# A nanobody against an Actinomycetes tautomerase family protein

Target, a tautomerase family protein from Actinomycetes: MPIYTCTTTAQGTLRAGAKGDLAAEITRLHAEIKHVPPAYVNVVFSELPQDSVYVGGAPGSPLLIGGWAHRGHPQ

Starting nanobody, numbered sequentially along the chain: QVQLQESGGGLVQAGGSLRLSCAASGSISDAYQLTWYRQAPGKQREWVATMLFRRFKIYASSVEGRFTLSRDNAKNTVYLQMNSLKPEDTAVYYCNLYIDGRNYWGQGTQVTVSS

Predicted structure:
């Protein structure tokens, strides 16, 4: 059962409604690509303190979307 | 291997507009995230806007309504149209491509907005 995470900091705060729009799009795309029912897709949002998020090895304010599960294997 | 090149930066007065380009070399599958980040001197790199899978567009609240993503599939290029620019938009703008578990970064393009 796929679990997608969407992580921001306070500086990258999404507007009202944007979380729902993003979750719906992730669900639709995963279900389409993997040929599974949309009900199997989970999306979780986290807003973290600024000092808990790093981009390119330095503190940053990203939108991180993780959980594209086919990339779980090392290269 | 994918290589990214940003272009379109420059000096503009407050209220002005610029269009940034992020051109990708090589083939890109439809399953990708292309993201614009920016970094001002002495500040952290921050998210600006993301295009998910060539069509879904999402913006940081600080730029929503002023910045617009678009793409040219034939040129394998994503654009960031920046309108109503403010001095606080001054930064080096980077594009990032996340595809197949890998991140690709451009070298950045400078945007300077004078008051």
């Amino acid at each position: 059962m796929p679990i997608y995470t969407c992580t921001t900091t306070a500086q990258g705060t999404l507007r009202a409604g944007a979380k729902g729009d993003l979750a719906a799009e992730i669900t639709r795309l995963h279900a389409e690509i993997k040929h599974v029912p949309p009900a199997y897709v989970n999306v979780v949002f986290s807003e973290l303190p600024q000092d808990s998020v790093y981009v390119g090895g330095a503190p940053g304010s990203p939108l991180l979307i993780g959980g594209w599960a086919h990339r779980g294997h090392p290269q | 291997q994918v290589q990214l090149q940003e272009s379109g930066g420059g000096l503009v007065q407050a209220g002005g507009s610029l269009r940034l380009s992020c051109a990708a070399s090589g083939s890109i599958s439809d399953a990708y995230q292309l993201t614009w980040y920016r970094q001002a001197p002495g500040k952290q790199r921050e998210w600006v806007a993301t295009m998910l899978f060539r069509r879904f567009k999402i913006y940081a609240s600080s730029v929503e309504g002023r910045f617009t993503l678009s793409r040219d599939n034939a040129k394998n290029t994503v654009y960031l149209q920046m309108n109503s620019l403010k001095p606080e938009d001054t930064a080096v703008y980077y594009c990032n491509l996340y595809i197949d578990g890998r991140n690709y970064w451009g070298q950045g393009t400078q945007v300077t907005v004078s008051s």

All structures here were modeled, so every effect on binding is a prediction, not a measurement.

## CDR2 and the target's helix

Step 1 introduced Q33L, F56V and R102G into the starting design, the first template, and came out far behind in the prediction. The binder's Q33 had touched target I65 and hydrogen-bonded to target W68, F56 had rested on the target's helix at D21, L22 and E25, and R102 had no stable partner. Leucine cannot make that bond and valine covers less surface, but the variant could not be placed reliably, leaving the cause open.

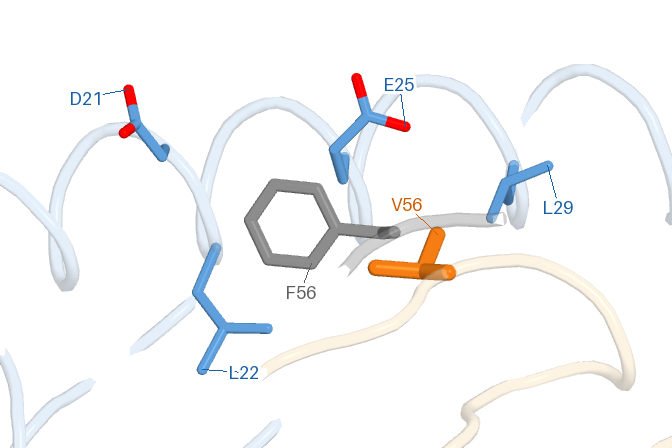
F56V near target D21, L22, E25 and L29, with the old side chain gray, the new one orange and target residues blue. Only one of the repeated predictions is pictured each time, with dashes for its possible hydrogen bonds; the text goes by what most predictions agree on, which may be fewer bonds.

Step 2, with L52V, F53A and R55H, came out about level with the template, which was kept. In a different pose, V52 met target L22, L63 and I65, whereas leucine had only grazed the target. A53 touched target E25 in place of L29 and W68, and H55 traded arginine's salt bridges to target E25 and E32 for a backbone hydrogen bond to E25. Gains and losses may have canceled.

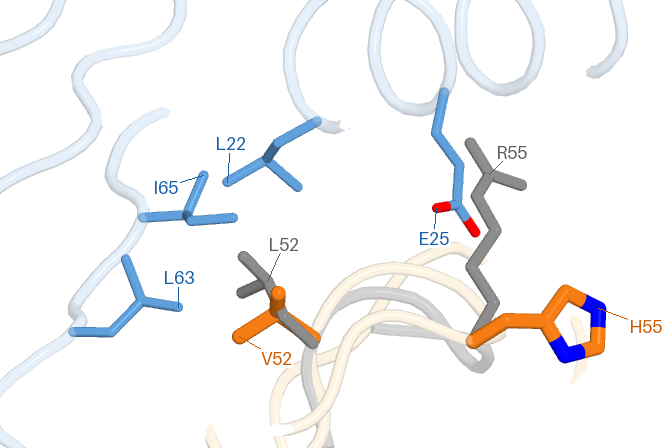
L52V and R55H near target L22, E25, L63 and I65, with the old binder overlaid on the new pose.

R55I, F56L and Y59D put step 3 behind in the prediction. I55 gave up the salt bridges, and L56 touched target L22, E25 and L29 but no longer D21. D59 paired with target R15, yet the pose shifted and the binder's Q33 lost its bond to target W68. The new charge pair apparently did not make up for these losses.

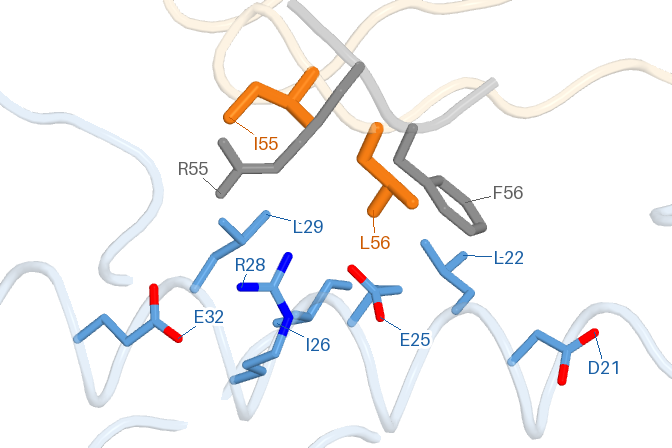
F56L and R55I beside target D21, L22, E25, I26, R28, L29 and E32.

Step 4 tried F53I, D100L and R102F and also came out behind. The binder sat differently, with I53 against target L22, E25, I26, L29 and I65, and F102 newly against target H73. L100 lost aspartate's salt bridge to target R71. Added hydrophobic contact was not enough in this pose.

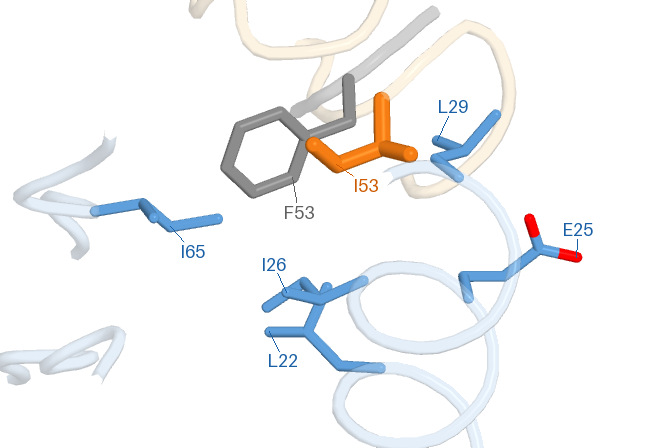
F53I among target L22, E25, I26, L29 and I65, with the old binder overlaid on the new pose.

## Between helix and strand

Step 5 combined Q33Y, T50V and L52F and came out ahead in the prediction. F52 bridged the target's helix (E25, I26, L29) and strand (I65), a largely hydrophobic surface that leucine had hardly reached. Y33 kept the contact with target I65 without the bond to W68, and V50, like threonine, only brushed target L63. The binder's W47 gained a hydrogen bond to the backbone of target G12, while R55 lost its salt bridge to target E25. Better filling by F52 is a plausible explanation, though it was not isolated. This variant became the template.

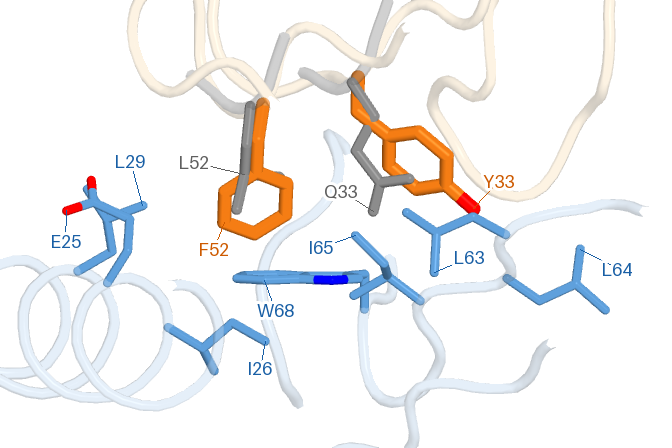
L52F and Q33Y with target E25, I26, L29, L63, L64, I65 and W68.

With S29V, Y32H and F52D, step 6 fell far behind in the prediction. No dependable pose emerged. The binder's S29 and Y32 had made little or no contact, so suspicion falls on D52, which would put a negative charge among hydrophobic side chains and near target E25.

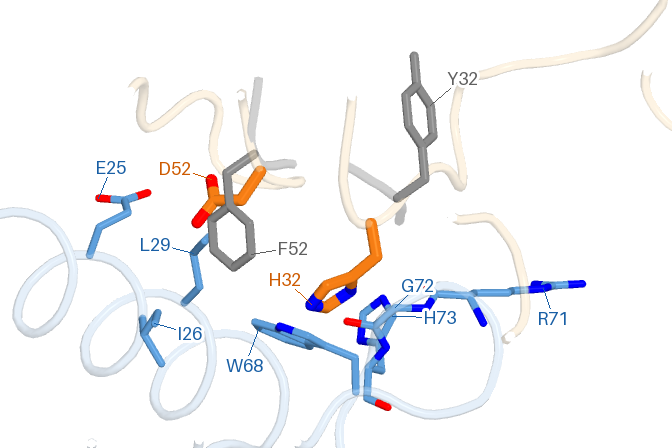
F52D and Y32H overlaid on the earlier pose, near target E25, I26, L29, W68, R71, G72 and H73.

Step 7 made Y33E, R55K and D100Q and came out far behind too, again without a trustworthy pose. Of the replaced residues, only Y33 had a steady contact in the template. Glutamate probably made a poor substitute for its ring against hydrophobic target I65.

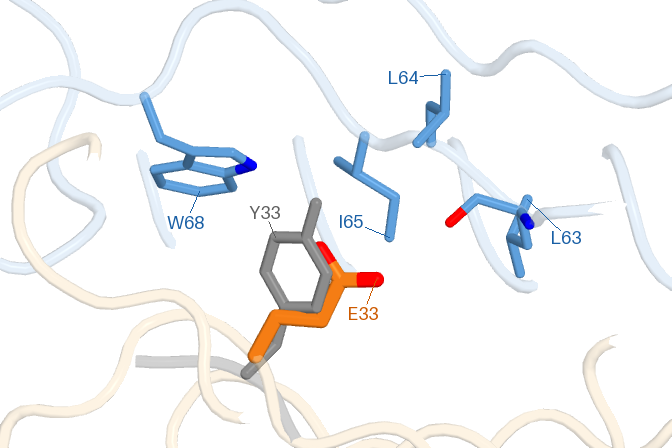
Y33E overlaid on the earlier pose, near target L63, L64, I65 and W68.

F52M, F56H and D100H left step 8 far behind in the prediction. M52 reached target L22, I26 and I65 but lost E25 and L29. The more polar H56 kept only target E25, and position 100 stayed out of contact. Although the binder's Y33 gained a bond to the backbone of target I65, replacing both phenylalanines likely weakened the modeled hold on the helix.

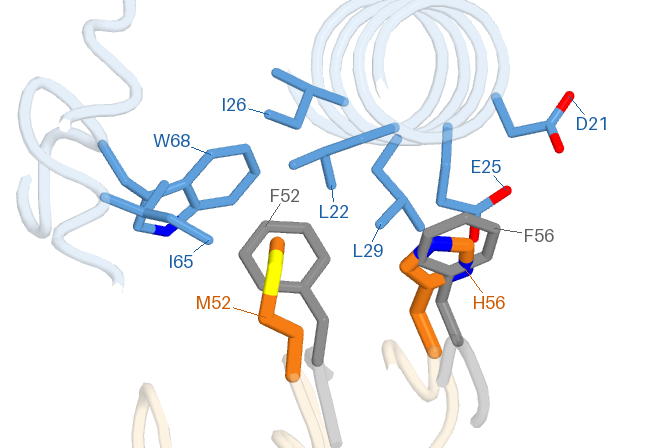
F52M and F56H with target D21, L22, E25, I26, L29, I65 and W68.

Step 9 carried A31E, F52Y and Y98W, and the prediction placed it far behind. Its pose was unresolved. The binder's A31 and Y98 had lacked stable contacts, whereas F52 lay against target I26, L29 and I65, where an added hydroxyl might find neither room nor a partner.

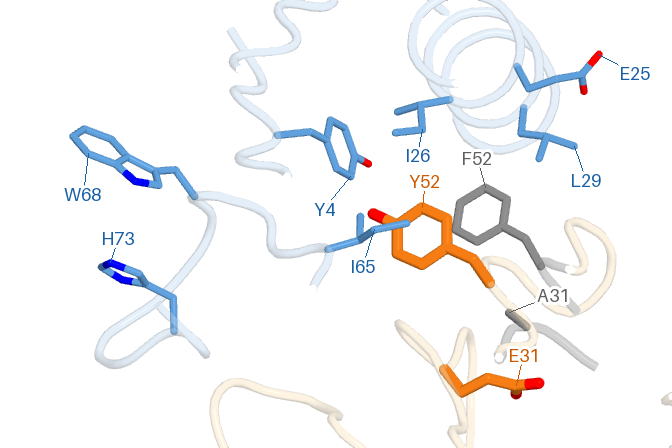
F52Y and A31E near target Y4, E25, I26, L29, I65, W68 and H73.

## The flanks of CDR2

Step 10 brought F53S, R55Y and I58M and came out far behind. S53 lost phenylalanine's contacts with target L29, W68 and H73, Y55 found no partner, and position 58 moved from target L22 to I33. Because the whole pose changed, no single lost contact can be blamed.

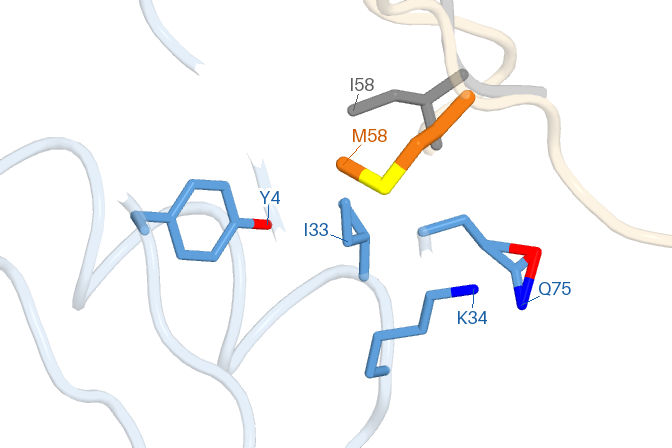
I58M near target Y4, I33, K34 and Q75, with the old binder overlaid on the new pose.

F53G, I58G and G101S brought step 11 out ahead in the prediction. The glycines only skimmed the target, giving up F53's contacts and I58's contact with target L22, while S101 touched nothing steadily. Meanwhile the binder's Y32 reached target L29, and Y33 hydrogen-bonded to the backbone of target L63 and I65. Less bulk or a more flexible CDR2 may have let neighboring residues settle. All three substitutions entered the template.

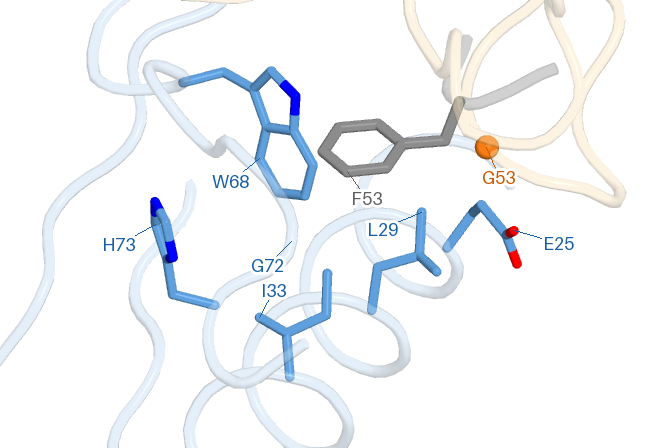
F53G near target E25, L29, I33, W68, G72 and H73.

Step 12, comprising F56P, D100E and S101Q, came out far behind. F56 had covered target A18, D21, L22 and E25; proline held none of them, and the binder's R54 lost its backbone bond to target E25. E100 made no stable contact. New contacts from Q101 to target A69 and from A31 to target W68 did not compensate, probably because proline both removed the aromatic ring and constrained the loop.

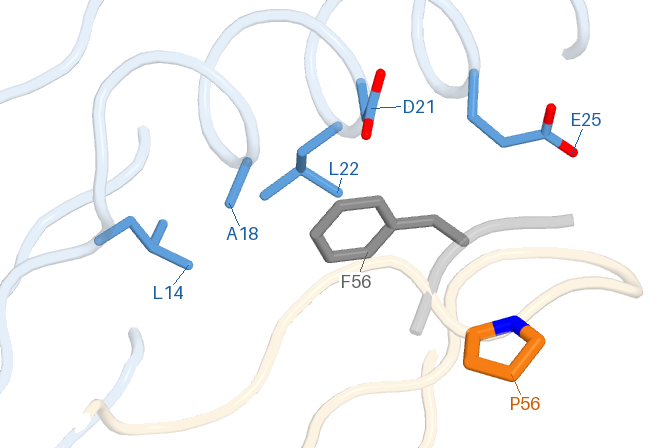
F56P beside target L14, A18, D21, L22 and E25.

## The helix's charged face and its neighbors

In step 13, R54T, Y98S and I99A came out ahead in the prediction. R54 had formed a salt bridge with target E32 but sat near the positive target R28. T54 gave up the bridge, kept the backbone bond to target E25 and hydrogen-bonded to R28, plausibly turning repulsion into attraction. S98 lost tyrosine's contact with target W68, and position 99 remained unengaged. The binder's Y37 gained a bond to the backbone of target L63 as Y33 lost its own. The three substitutions were carried forward together.

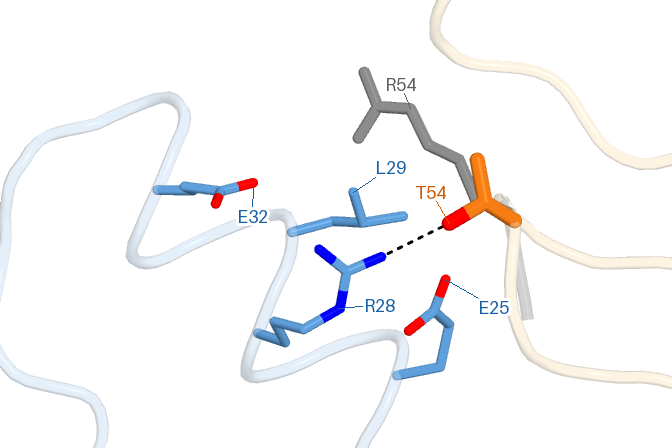
R54T with target E25, R28, L29 and E32.

Y32S, F52Y and F56I sent step 14 far behind in the prediction, with no credible pose. The binder's Y32 no longer had a steady contact, but both phenylalanines covered broad stretches of the helix. Altering them together was the likely cost.

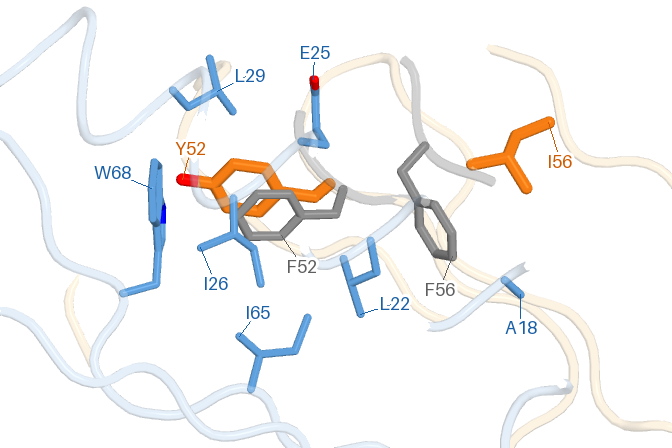
F52Y and F56I overlaid on the earlier pose, near target A18, L22, E25, I26, L29, I65 and W68.

Step 15 tested A31W, T54K and R55Y and came out roughly even, so the template stayed. W31 added contacts with target Y4, L29, H30 and I33. K54 lost the hydrogen bond to target R28, while Y55 kept arginine's contacts with target E25 and R28 without its positive charge. The changes may have offset one another.

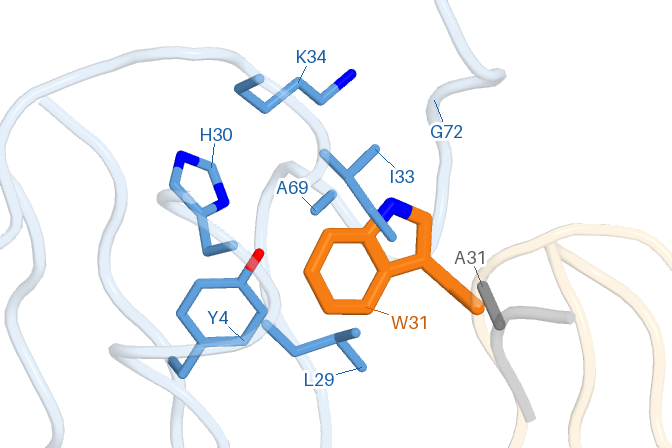
A31W near target Y4, L29, H30, I33, K34, A69 and G72.

Step 16 introduced S29R, Y33K and R55D and came out far behind, without a reliable pose. The binder's S29 had been unengaged, but lysine removed Y33's ring and hydroxyl from beside target I65. D55 would face target E25 as well as R28, so it may have swapped one repulsion for another.

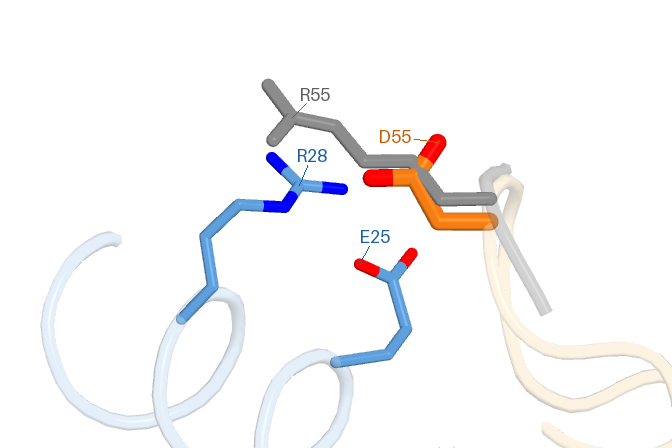
R55D overlaid on the earlier pose, near target E25 and R28.

## What the target wants

The best design came from step 13 and was far ahead of the start in the prediction. It carried Q33Y, T50V, L52F, F53G, R54T, I58G, Y98S, I99A and G101S.

Its sequence: QVQLQESGGGLVQAGGSLRLSCAASGSISDAYYLTWYRQAPGKQREWVAVMFGTRFKGYASSVEGRFTLSRDNAKNTVYLQMNSLKPEDTAVYYCNLSADSRNYWGQGTQVTVSS

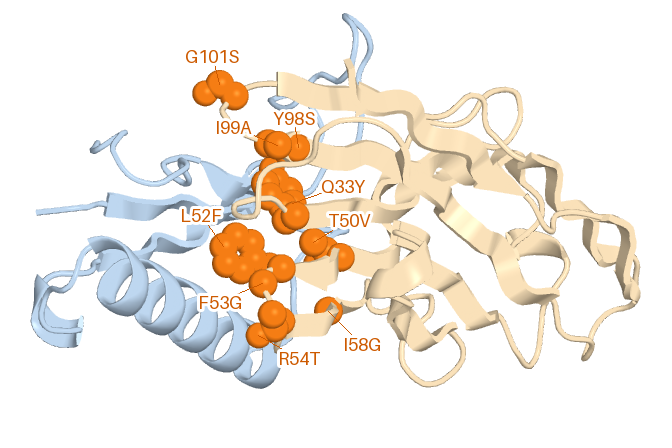
The whole final complex, with the target pale blue, the binder pale orange and side chains that differ from the start as orange spheres.

The predictions favor phenylalanine at binder position 52, between the target's helix and I65, and at 56, along target L14, A18, D21, L22 and E25. They favor tyrosine at 33, which can both cover target I65 and bond to its backbone. A small polar residue appears to suit 54, beside target R28, while 54 and 55 both reach target E25 through their backbones. Glycine was accommodated at 53 and 58, and CDR3 made no steady contact in the best design.

The unchanged framework carried the rest of the modeled interface. The binder's Y37, Q44, R45 and W47 lay along the target's loop from P59 to L63, with Q44 also bonding to target Q50 and W47 reaching G12 and L14. The binder's E64 paired with target R15.

The predictions argue against charge at 33, polar or charged groups at 52, and any of the tested replacements for F56. Since substitutions always came in groups, these preferences remain inferences.